# Variants of an antibody Fv against a Bacillales sensory transduction regulator

The target is a sensory transduction regulator from Bacillales.

Target sequence (possibly a single domain): MLPDLVHARHLAQLGLLKDILDETGLATNLLEKSEAIPLHVLMAGFQEDKKGRERFLHFSFLPLNDEEIGAIQLLQIYSTLPFHLQEGRRGEVASLLLEINTRLPIGHFGINEQNELHYRYVYSIPATSTFESEEVLEILSLFVYMCDMFAEHVELVASGEADAEQVIQALR

Starting Fv sequence: VH: QVQLVQSGAEVKKPGASVKVSCKAFGYYFLFGTIHWVRQAPGQGLEWVGWIQVYNEITKYAQKFQGRVTMTRDTSISTAYMELSRLRSDDTAVYYCARLMRREESKFLDVWGQGTMVTVSS VL: DIQMTQSPSSVSASVGDRVTIACRASQDISNYLNWYQQRPGKAPQLLIYAASTLHSGVPSRFSGSGSGTDFTLTINSLQPEDFATYYCQQEYSTPVTFGGGTKLEIK

Predicted starting complex, target first:
Amino acid sequence: MLPDLVHARHLAQLGLLKDILDETGLATNLLEKSEAIPLHVLMAGFQEDKKGRERFLHFSFLPLNDEEIGAIQLLQIYSTLPFHLQEGRRGEVASLLLEINTRLPIGHFGINEQNELHYRYVYSIPATSTFESEEVLEILSLFVYMCDMFAEHVELVASGEADAEQVIQALR
Amino acid sequence: QVQLVQSGAEVKKPGASVKVSCKAFGYYFLFGTIHWVRQAPGQGLEWVGWIQVYNEITKYAQKFQGRVTMTRDTSISTAYMELSRLRSDDTAVYYCARLMRREESKFLDVWGQGTMVTVSS
Amino acid sequence: DIQMTQSPSSVSASVGDRVTIACRASQDISNYLNWYQQRPGKAPQLLIYAASTLHSGVPSRFSGSGSGTDFTLTINSLQPEDFATYYCQQEYSTPVTFGGGTKLEIK
């Protein structure tokens, strides 16, 4: 269990991040920790994809024990992909993601325990620092660029329209 | 201070093309969406289309489809609107405007000063 | 396409008066309606979004109301700087559409 002071610090840092993102024109919503929401979460709506689907980014600080890891804080940037993993496609998609993930400069695609496809990056910040707006915005731009570069490939395999081998060969 | 600065007035003949620029200051241009809206002399506002700066995805009003192209250059924080095969009824002030979002709402909170495009023989 | 109809097309009023401008949508647009002010020779400026929320820095004499298809902009205690044309705009769907405008002239 994190101390209340650590949760309050995380909320304050997410509030600063919200202020930065609000100036860019992205829609944001800061969800405070509650019984239903175990950590403070900043959500940001991100522009439509080619099929008109809105994308969402989720920001949360990972729970670290200050007594064990005190020099850094870890901001998770997380986006659920706007399409479903069809029944029976987990193995095919996993093979594709292994190939894609070797090409990424930050973050990784994954499949969670609920079979949801996502893109995740953990951003390390010194414990005594806060956000530099230019740096976080560049990291976020790289995050969304990498996600979008491969999202269509992932969707083809997740939907069953193509097998992983076909898509992997096209990437090469 | 957030600001959009547009290129100067243009005089064109029918059949020509015009390219209007819109330079952004004071916000992270890459994540923005730019709308283009025109106003004929003495008339109301007419939506031309928008461009998502990040991925250059565009949407145009049907009457401009095939004649308008919206682009951008992120290295200089500038959006462009090019209108081809100009006609006299394209004479208007052309505005760029930044899309802002608050919760589920969308609105145009910052506008450029406008670019007068005159099409005459 | 969603048609936006404004009335009246023009109105004359004196400083200190109360003015109401109507905007009607051709279909239900919930509260996805914005109001803009355009002073002569200037670009439009946002006044109100989400039908009733004042944009930052807009004087409290401006207010908006309505939902669904019928919306109003009210200006209480008119000031000389309120001489302008006012536009409603739906943001419910593309194509984005504007009302025809209401020109407010100070007597």

All structures and binding changes described here come from a computational model that evaluates predicted interfaces, and none is measured.

## CDR-H1 and the neighbouring heavy-chain loops

The first candidate combines H:Leu30→Ser in CDR-H1 with H:Arg102→Tyr in CDR-H3 and ranks far lower than the starting sequence. (Numbering is sequential along each chain; H: and L: mark the heavy and light chains, and target residues have no prefix.) H:Leu30 only grazes Ser141, as H:Arg102 does Asp22, yet the variant cannot be placed reliably on the target. Such slight contacts do not explain the loss.

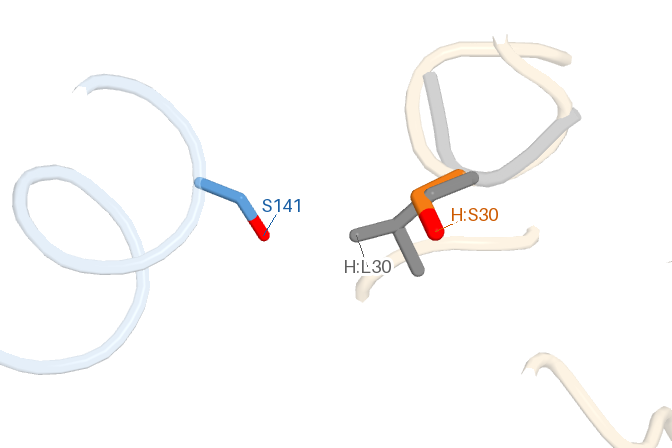
H:Leu30→Ser is shown beside Ser141, with the old side chain in gray, the new one in orange and the target in blue. Only one of the repeated predictions is pictured each time, with dashes for its possible hydrogen bonds; the description keeps to bonds found in a majority of the models.

With H:Phe31→Val and H:Arg102→Ile, predicted affinity falls sharply. The H:Phe31 ring of CDR-H1 lies in a largely hydrophobic pocket formed by Thr24, Leu26, Phe46, Leu137, Leu140 and Ser141, while its backbone hydrogen-bonds to Gln47. The variant has no dependable binding mode. Valine is probably too short to fill the pocket, although the two replacements are not separated.

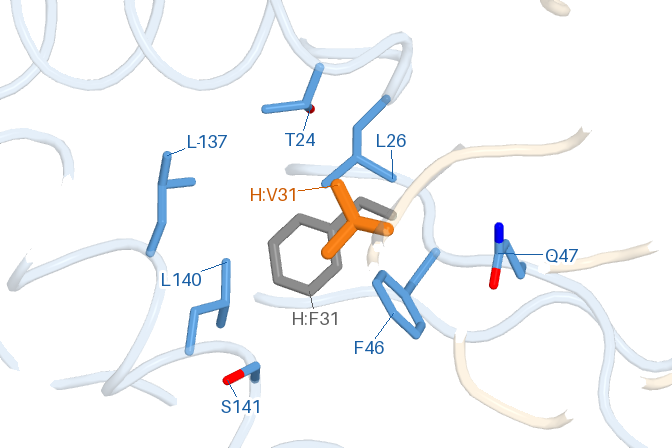
H:Phe31→Val is overlaid on the parent pose among Thr24, Leu26, Phe46, Leu137 and Leu140.

H:Tyr54→Lys in CDR-H2, together with H:Met100→Tyr and H:Arg102→Tyr in CDR-H3, is predicted to be strongly deleterious. In the parent sequence, H:Tyr54 rests against Phe46, Val144 and Asp148 and hydrogen-bonds to Asp148 and the Val144 backbone, while H:Met100 covers Gly25. Lysine could in principle pair with Asp148, but no convincing complex emerges. Loss of the ring at H:54 and added bulk in CDR-H3 may both contribute.

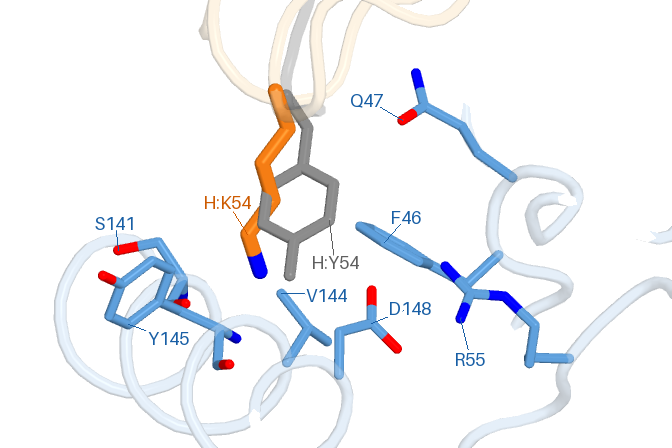
H:Tyr54→Lys is overlaid on the parent pose near Phe46, Val144, Tyr145 and Asp148.

The combination of H:Tyr28→Met, H:Arg98→Lys and H:Glu103→Arg greatly reduces predicted binding. In CDR-H1, H:Tyr28 leans on Thr24 and Leu137 and hydrogen-bonds to the Leu137 backbone. In CDR-H3, H:Arg98 bonds to the Glu23 backbone and H:Glu103 brushes Ala27. Methionine lacks tyrosine's ring and hydroxyl, and lysine keeps arginine's charge without its hydrogen-bonding geometry. Either change could matter, as could the charge reversal at H:103, but the variant's placement is too uncertain to tell.

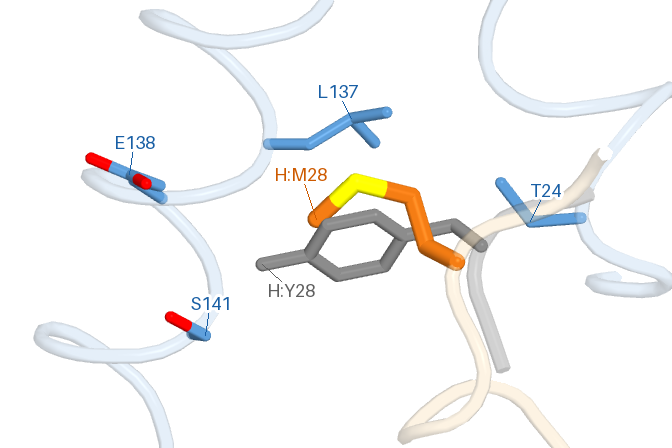
H:Tyr28→Met is overlaid on the parent pose beside Thr24, Leu137, Glu138 and Ser141.

## CDR-H3 and the target's Gly25–Ala27 loop

The candidate carrying H:Arg101→Gln ranks far higher and becomes the parent sequence. Arginine at this CDR-H3 position lies against Ala27. Glutamine keeps that contact and adds a hydrogen bond to the Gly25 backbone, which has no side chain to shield it. The smaller replacement plausibly lets the antibody and target loops fit together more closely.

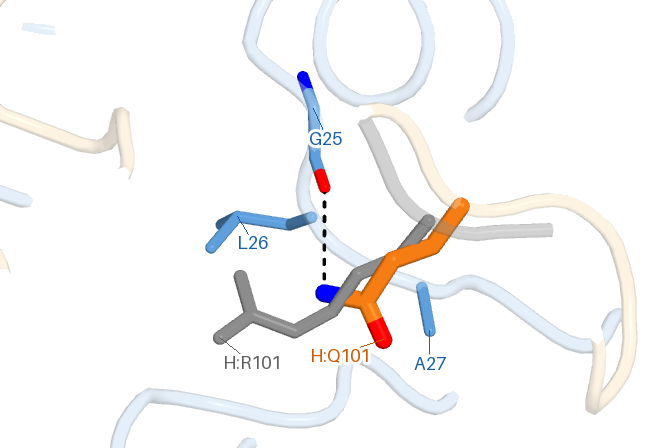
H:Arg101→Gln is shown with Gly25, Leu26 and Ala27.

When H:Tyr28→Arg is paired with H:Leu99→Phe, the modelled interface deteriorates severely. In the parent sequence, H:Tyr28 still contacts Leu137 and bonds to its backbone, whereas H:Leu99 in CDR-H3 only skims Gly25. The variant finds no reliable orientation. A charged group may be a poor partner for Leu137, though the larger residue at H:99 could share responsibility.

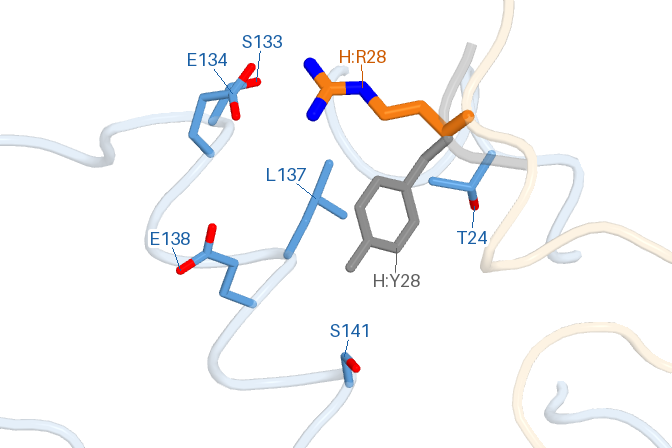
H:Tyr28→Arg is shown near Thr24, Glu134, Leu137 and Glu138.

## CDR-H1 and CDR-H2 along the target's Phe46–Lys50 segment

Introducing H:Phe31→Gln, H:Tyr54→Leu and H:Ile57→Asp makes predicted affinity fall steeply. The replacements remove both rings that flank Phe46, as well as the CDR-H2 isoleucine that lies along Lys50. Aspartate might be expected to attract that lysine, but the complex is too poorly defined to show any such pairing. Placing a polar amide in the H:Phe31 pocket is one likely cost among several.

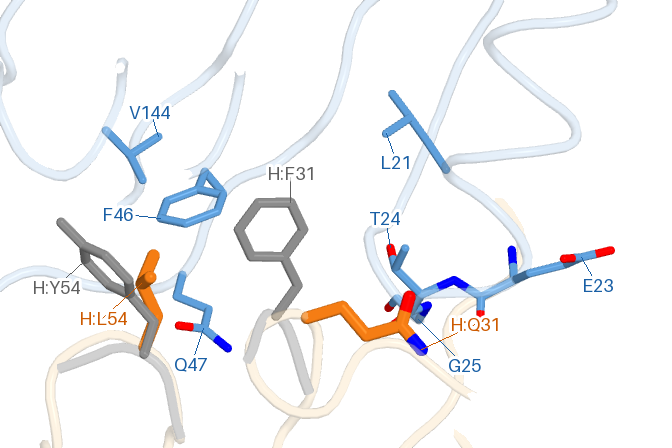
H:Phe31→Gln and H:Tyr54→Leu are overlaid on the parent pose with Thr24, Phe46, Gln47 and Val144.

A candidate with H:Thr33→Leu, H:Ile57→Gln and H:Glu103→Ser ranks far below the parent sequence. Of these positions, only H:Ile57 makes a substantial contact, with Lys50; H:Thr33 in CDR-H1 now just reaches Gln47, and H:Glu103 is marginal at Ala27. The model cannot settle on a bound arrangement. Isoleucine may suit the aliphatic stem of Lys50 better than glutamine does, but the cause remains unresolved.

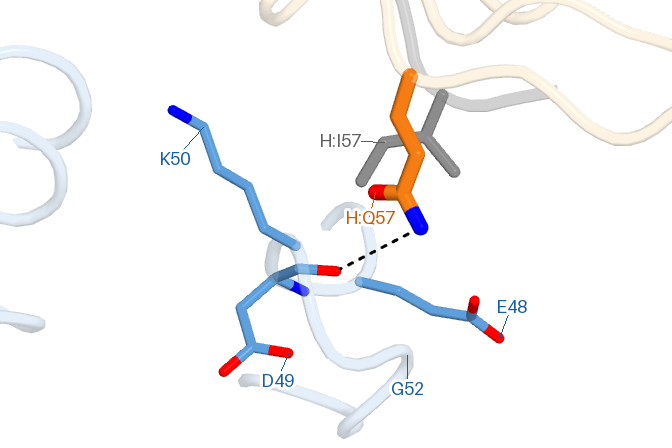
H:Ile57→Gln is shown beside Glu48, Asp49 and Lys50.

With H:Leu30→Lys, H:Tyr54→Phe and H:Gln101→Lys, predicted binding is improved, and all three replacements are carried forward. H:Lys30 stays peripheral, grazing Gln47 as well as Ser141. H:Phe54 gives up tyrosine's hydrogen bonds to Asp148 and the backbones of Val144 and Tyr145, and its ring nestles among Phe46, Ser141, Val144 and Tyr145. H:Lys101 retains the Ala27 contact and bonds to Gly25 backbone to backbone.

No single replacement can be credited, but the hydroxyl at H:54 appears dispensable. A positive charge at H:101 is also tolerated, which suggests that arginine's drawback there lies more in its shape than in its charge.

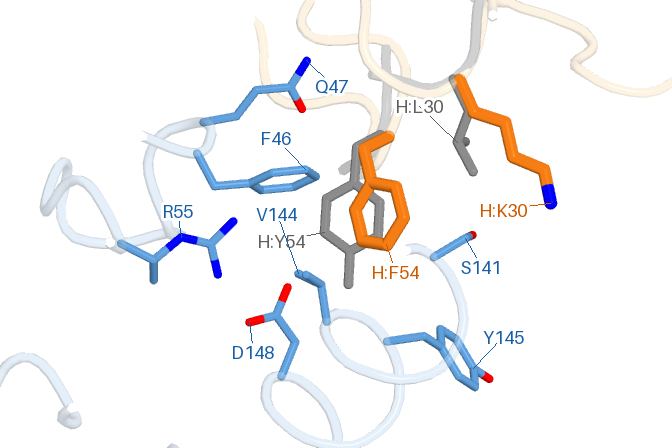
H:Tyr54→Phe and H:Leu30→Lys are shown with Phe46, Gln47, Ser141, Val144, Tyr145 and Asp148.

## CDR-H1 between the target's helices and strand

H:Phe31→Tyr is predicted to be highly deleterious. The ring keeps the same pocket neighbours, and the backbone bond to Gln47 persists. Tyrosine even adds hydrogen bonds to the Ser141 side chain and the backbones of Leu137 and Ser141, while the H:Phe54 backbone gains one to Gln47. The contacts alone therefore do not account for the result. Burying a hydroxyl in this pocket may cost more, through crowding and lost hydration, than the new bonds return.

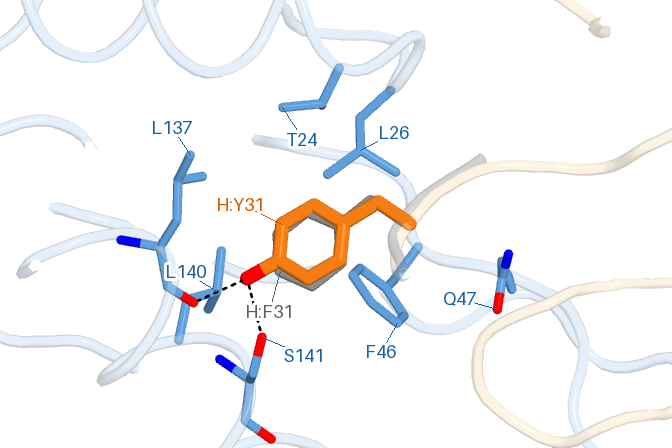
H:Phe31→Tyr is shown among Leu26, Phe46, Leu137, Leu140 and Ser141.

Pairing H:Gly32→Lys with H:Ile57→Leu gives a candidate that ranks far lower. In the parent sequence, the H:Gly32 backbone hydrogen-bonds to Gln47, and H:Ile57 lies against Asp49 and Lys50. No trustworthy pose is obtained for the variant. A long side chain may not fit where the backbone approaches the target so closely, although the altered branching at H:57 cannot be excluded as a cause.

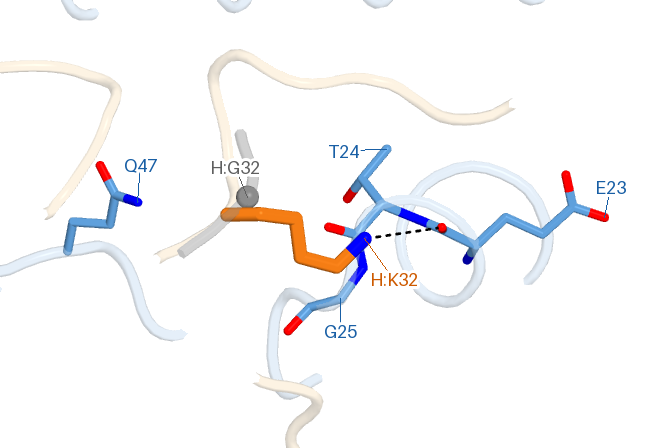
H:Gly32→Lys is shown with Glu23, Thr24, Gly25 and Gln47.

After H:Tyr28→Val, predicted affinity falls by a wide margin. Valine preserves the contact with Leu137 and adds one with Thr24, but nearby H:Phe31 loses its contact with Leu26. The tyrosine may thus have an indirect role, shaping CDR-H1 so that the phenylalanine sits fully in its pocket.

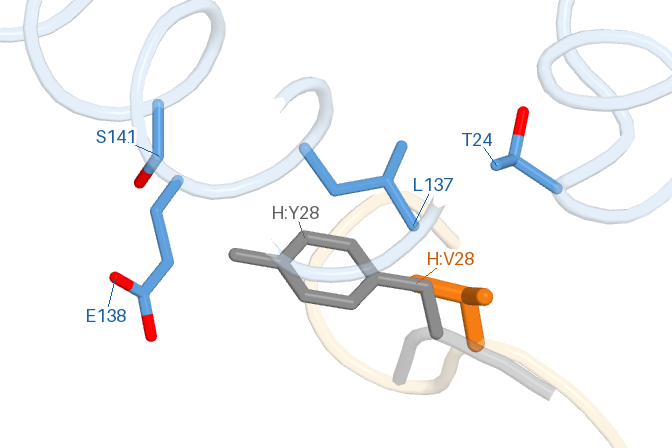
H:Tyr28→Val is shown beside Thr24, Leu137, Glu138 and Ser141.

H:Gly32→Ser, together with L:Val96→Trp in CDR-L3, is predicted to be beneficial, and both enter the parent sequence. Serine maintains glycine's backbone hydrogen bond to Gln47, and neither residue at L:96 touches the target consistently. The contacts leave the gain unexplained. Either replacement might steady the binding loops, serine by restricting backbone flexibility or tryptophan by filling space between the antibody's domains.

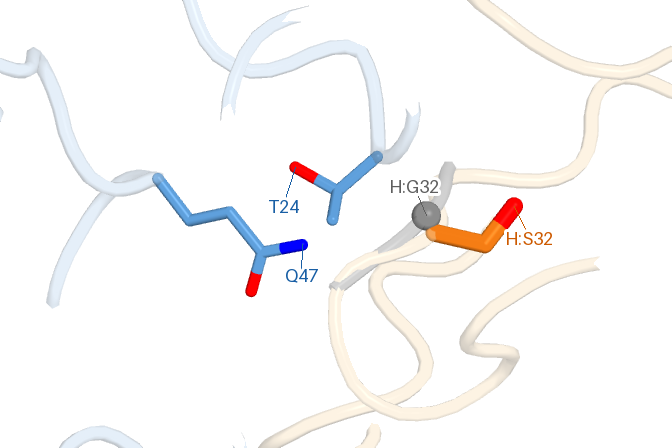
H:Gly32→Ser is shown with Thr24 and Gln47.

With H:Phe31→Thr, the modelled interface deteriorates greatly. Threonine holds the backbone bond to Gln47, but of the pocket residues it reaches only Phe46. New hydrogen bonds from H:Tyr28 to Ser141 and from H:Thr33 to Gln47 do not compensate. This isolated replacement supports the inference that filling the pocket with nonpolar surface matters more than adding polar contacts around it.

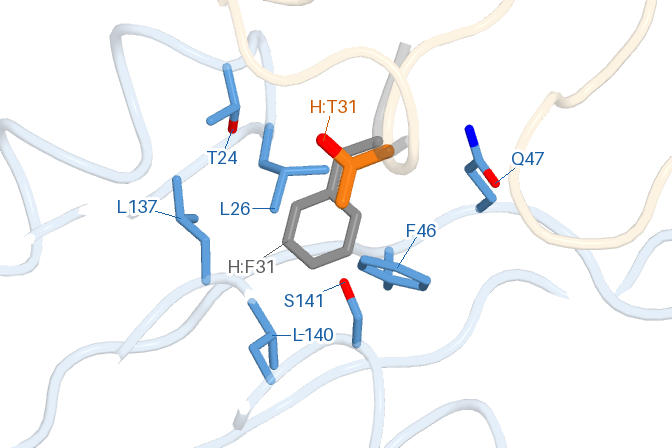
H:Phe31→Thr is shown among Thr24, Leu26, Phe46, Gln47, Leu137 and Leu140.

## The CDR-H3 margin and the CDR-H2 helix contact

The H:Leu99→Tyr candidate ranks lower than the parent sequence. Both side chains make only glancing contact with Gly25, so the target contacts offer no explanation. An aromatic ring here may disturb the conformation of CDR-H3, which would also be consistent with the earlier candidate containing H:Phe99.

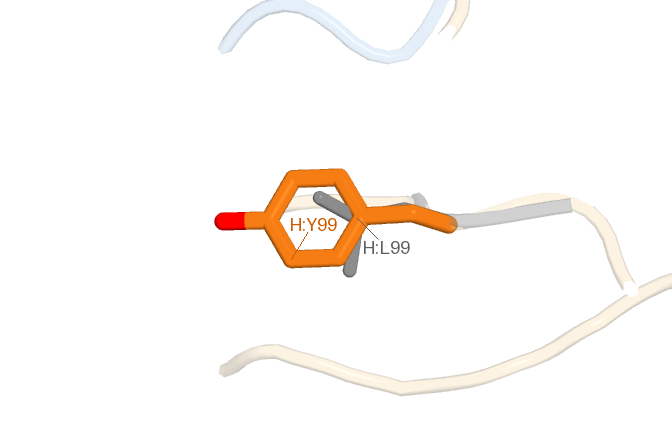
H:Leu99→Tyr is shown with no target residue close enough to be drawn.

Combining H:Ser32→Arg with H:Leu99→Lys leaves predicted binding much reduced. The replacements put long, positively charged side chains at the backbone contact with Gln47 and at the margin near Gly25, and the Fv no longer adopts a well-defined position. The result resembles that of the H:Lys32 candidate and suggests limited room at H:32, although neither large residue is tested alone.

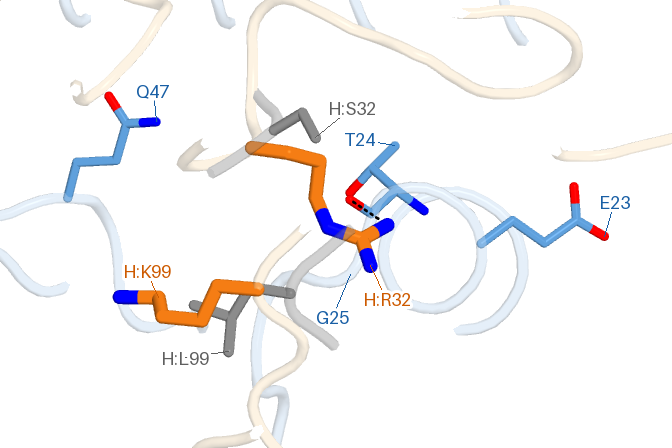
H:Ser32→Arg and H:Leu99→Lys are shown with Glu23, Thr24, Gly25 and Gln47.

For H:Phe54→Pro, predicted affinity falls. Proline stays against Phe46 and picks up Gln47, but it no longer reaches Ser141, Val144 or Tyr145 on the helix. H:Gln52 also loses its packing against Glu48. The aromatic ring appears to bridge the target's strand and helix, a gap that proline is probably too compact to span.

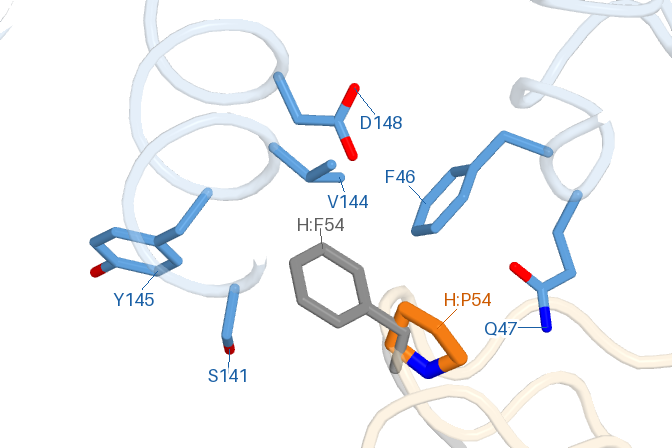
H:Phe54→Pro is shown with Phe46, Gln47, Ser141, Val144 and Tyr145.

## The interface as a whole

The best design carries H:Leu30→Lys, H:Gly32→Ser, H:Tyr54→Phe, H:Arg101→Lys and L:Val96→Trp. It ranks far higher than the starting sequence, and its interface is predicted with confidence.

Final Fv sequence: VH: QVQLVQSGAEVKKPGASVKVSCKAFGYYFKFSTIHWVRQAPGQGLEWVGWIQVFNEITKYAQKFQGRVTMTRDTSISTAYMELSRLRSDDTAVYYCARLMKREESKFLDVWGQGTMVTVSS VL: DIQMTQSPSSVSASVGDRVTIACRASQDISNYLNWYQQRPGKAPQLLIYAASTLHSGVPSRFSGSGSGTDFTLTINSLQPEDFATYYCQQEYSTPWTFGGGTKLEIK

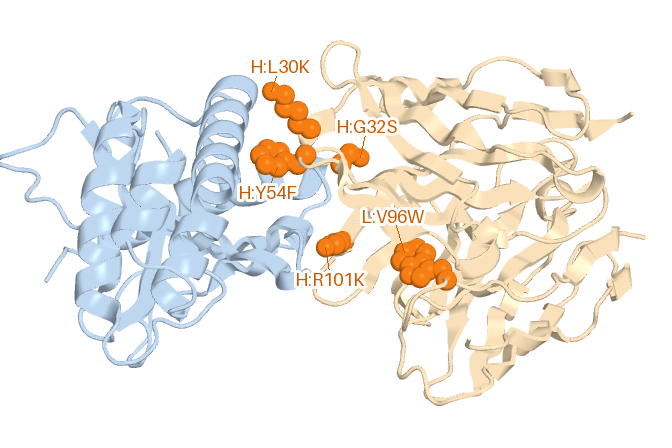
The whole final complex is shown with the target in pale blue, the Fv in pale orange and the side chains that differ from the start as orange spheres.

The predictions favor an interface carried by the heavy chain and centred on aromatic side chains. Phenylalanine is preferred at H:31, in the pocket lined by Leu26, Phe46, Leu137 and Leu140, where both a smaller polar residue and an added hydroxyl are strongly disfavored. Tyrosine at H:28 covers Leu137 beside it. At H:54, a ring that reaches from Phe46 to Val144 and Tyr145 is favored, and it needs no hydroxyl.

Around this core, the favored hydrogen bonds mostly involve backbone atoms. H:Phe31 and a small residue at H:32 present their backbones to Gln47, while the amide residues H:Gln52 and H:Asn55 bond to the Glu48 backbone and H:Ile57 lies along Lys50. In CDR-H3, H:Arg98 and H:Arg102 engage the backbones of Glu23 and Asp22, respectively, and H:Met100 covers Gly25. Glutamine or lysine at H:101 allows a hydrogen bond to Gly25 while keeping contact with Ala27.

The predictions argue against shrinking the aromatic residues or placing a ring at H:99. Less certainly, because the evidence comes from combined replacements, they also argue against long, charged residues at H:32 and against changing H:Ile57, H:Arg98 or H:Arg102. On this target, they favor a close nonpolar fit in the core over additional hydrogen bonds there.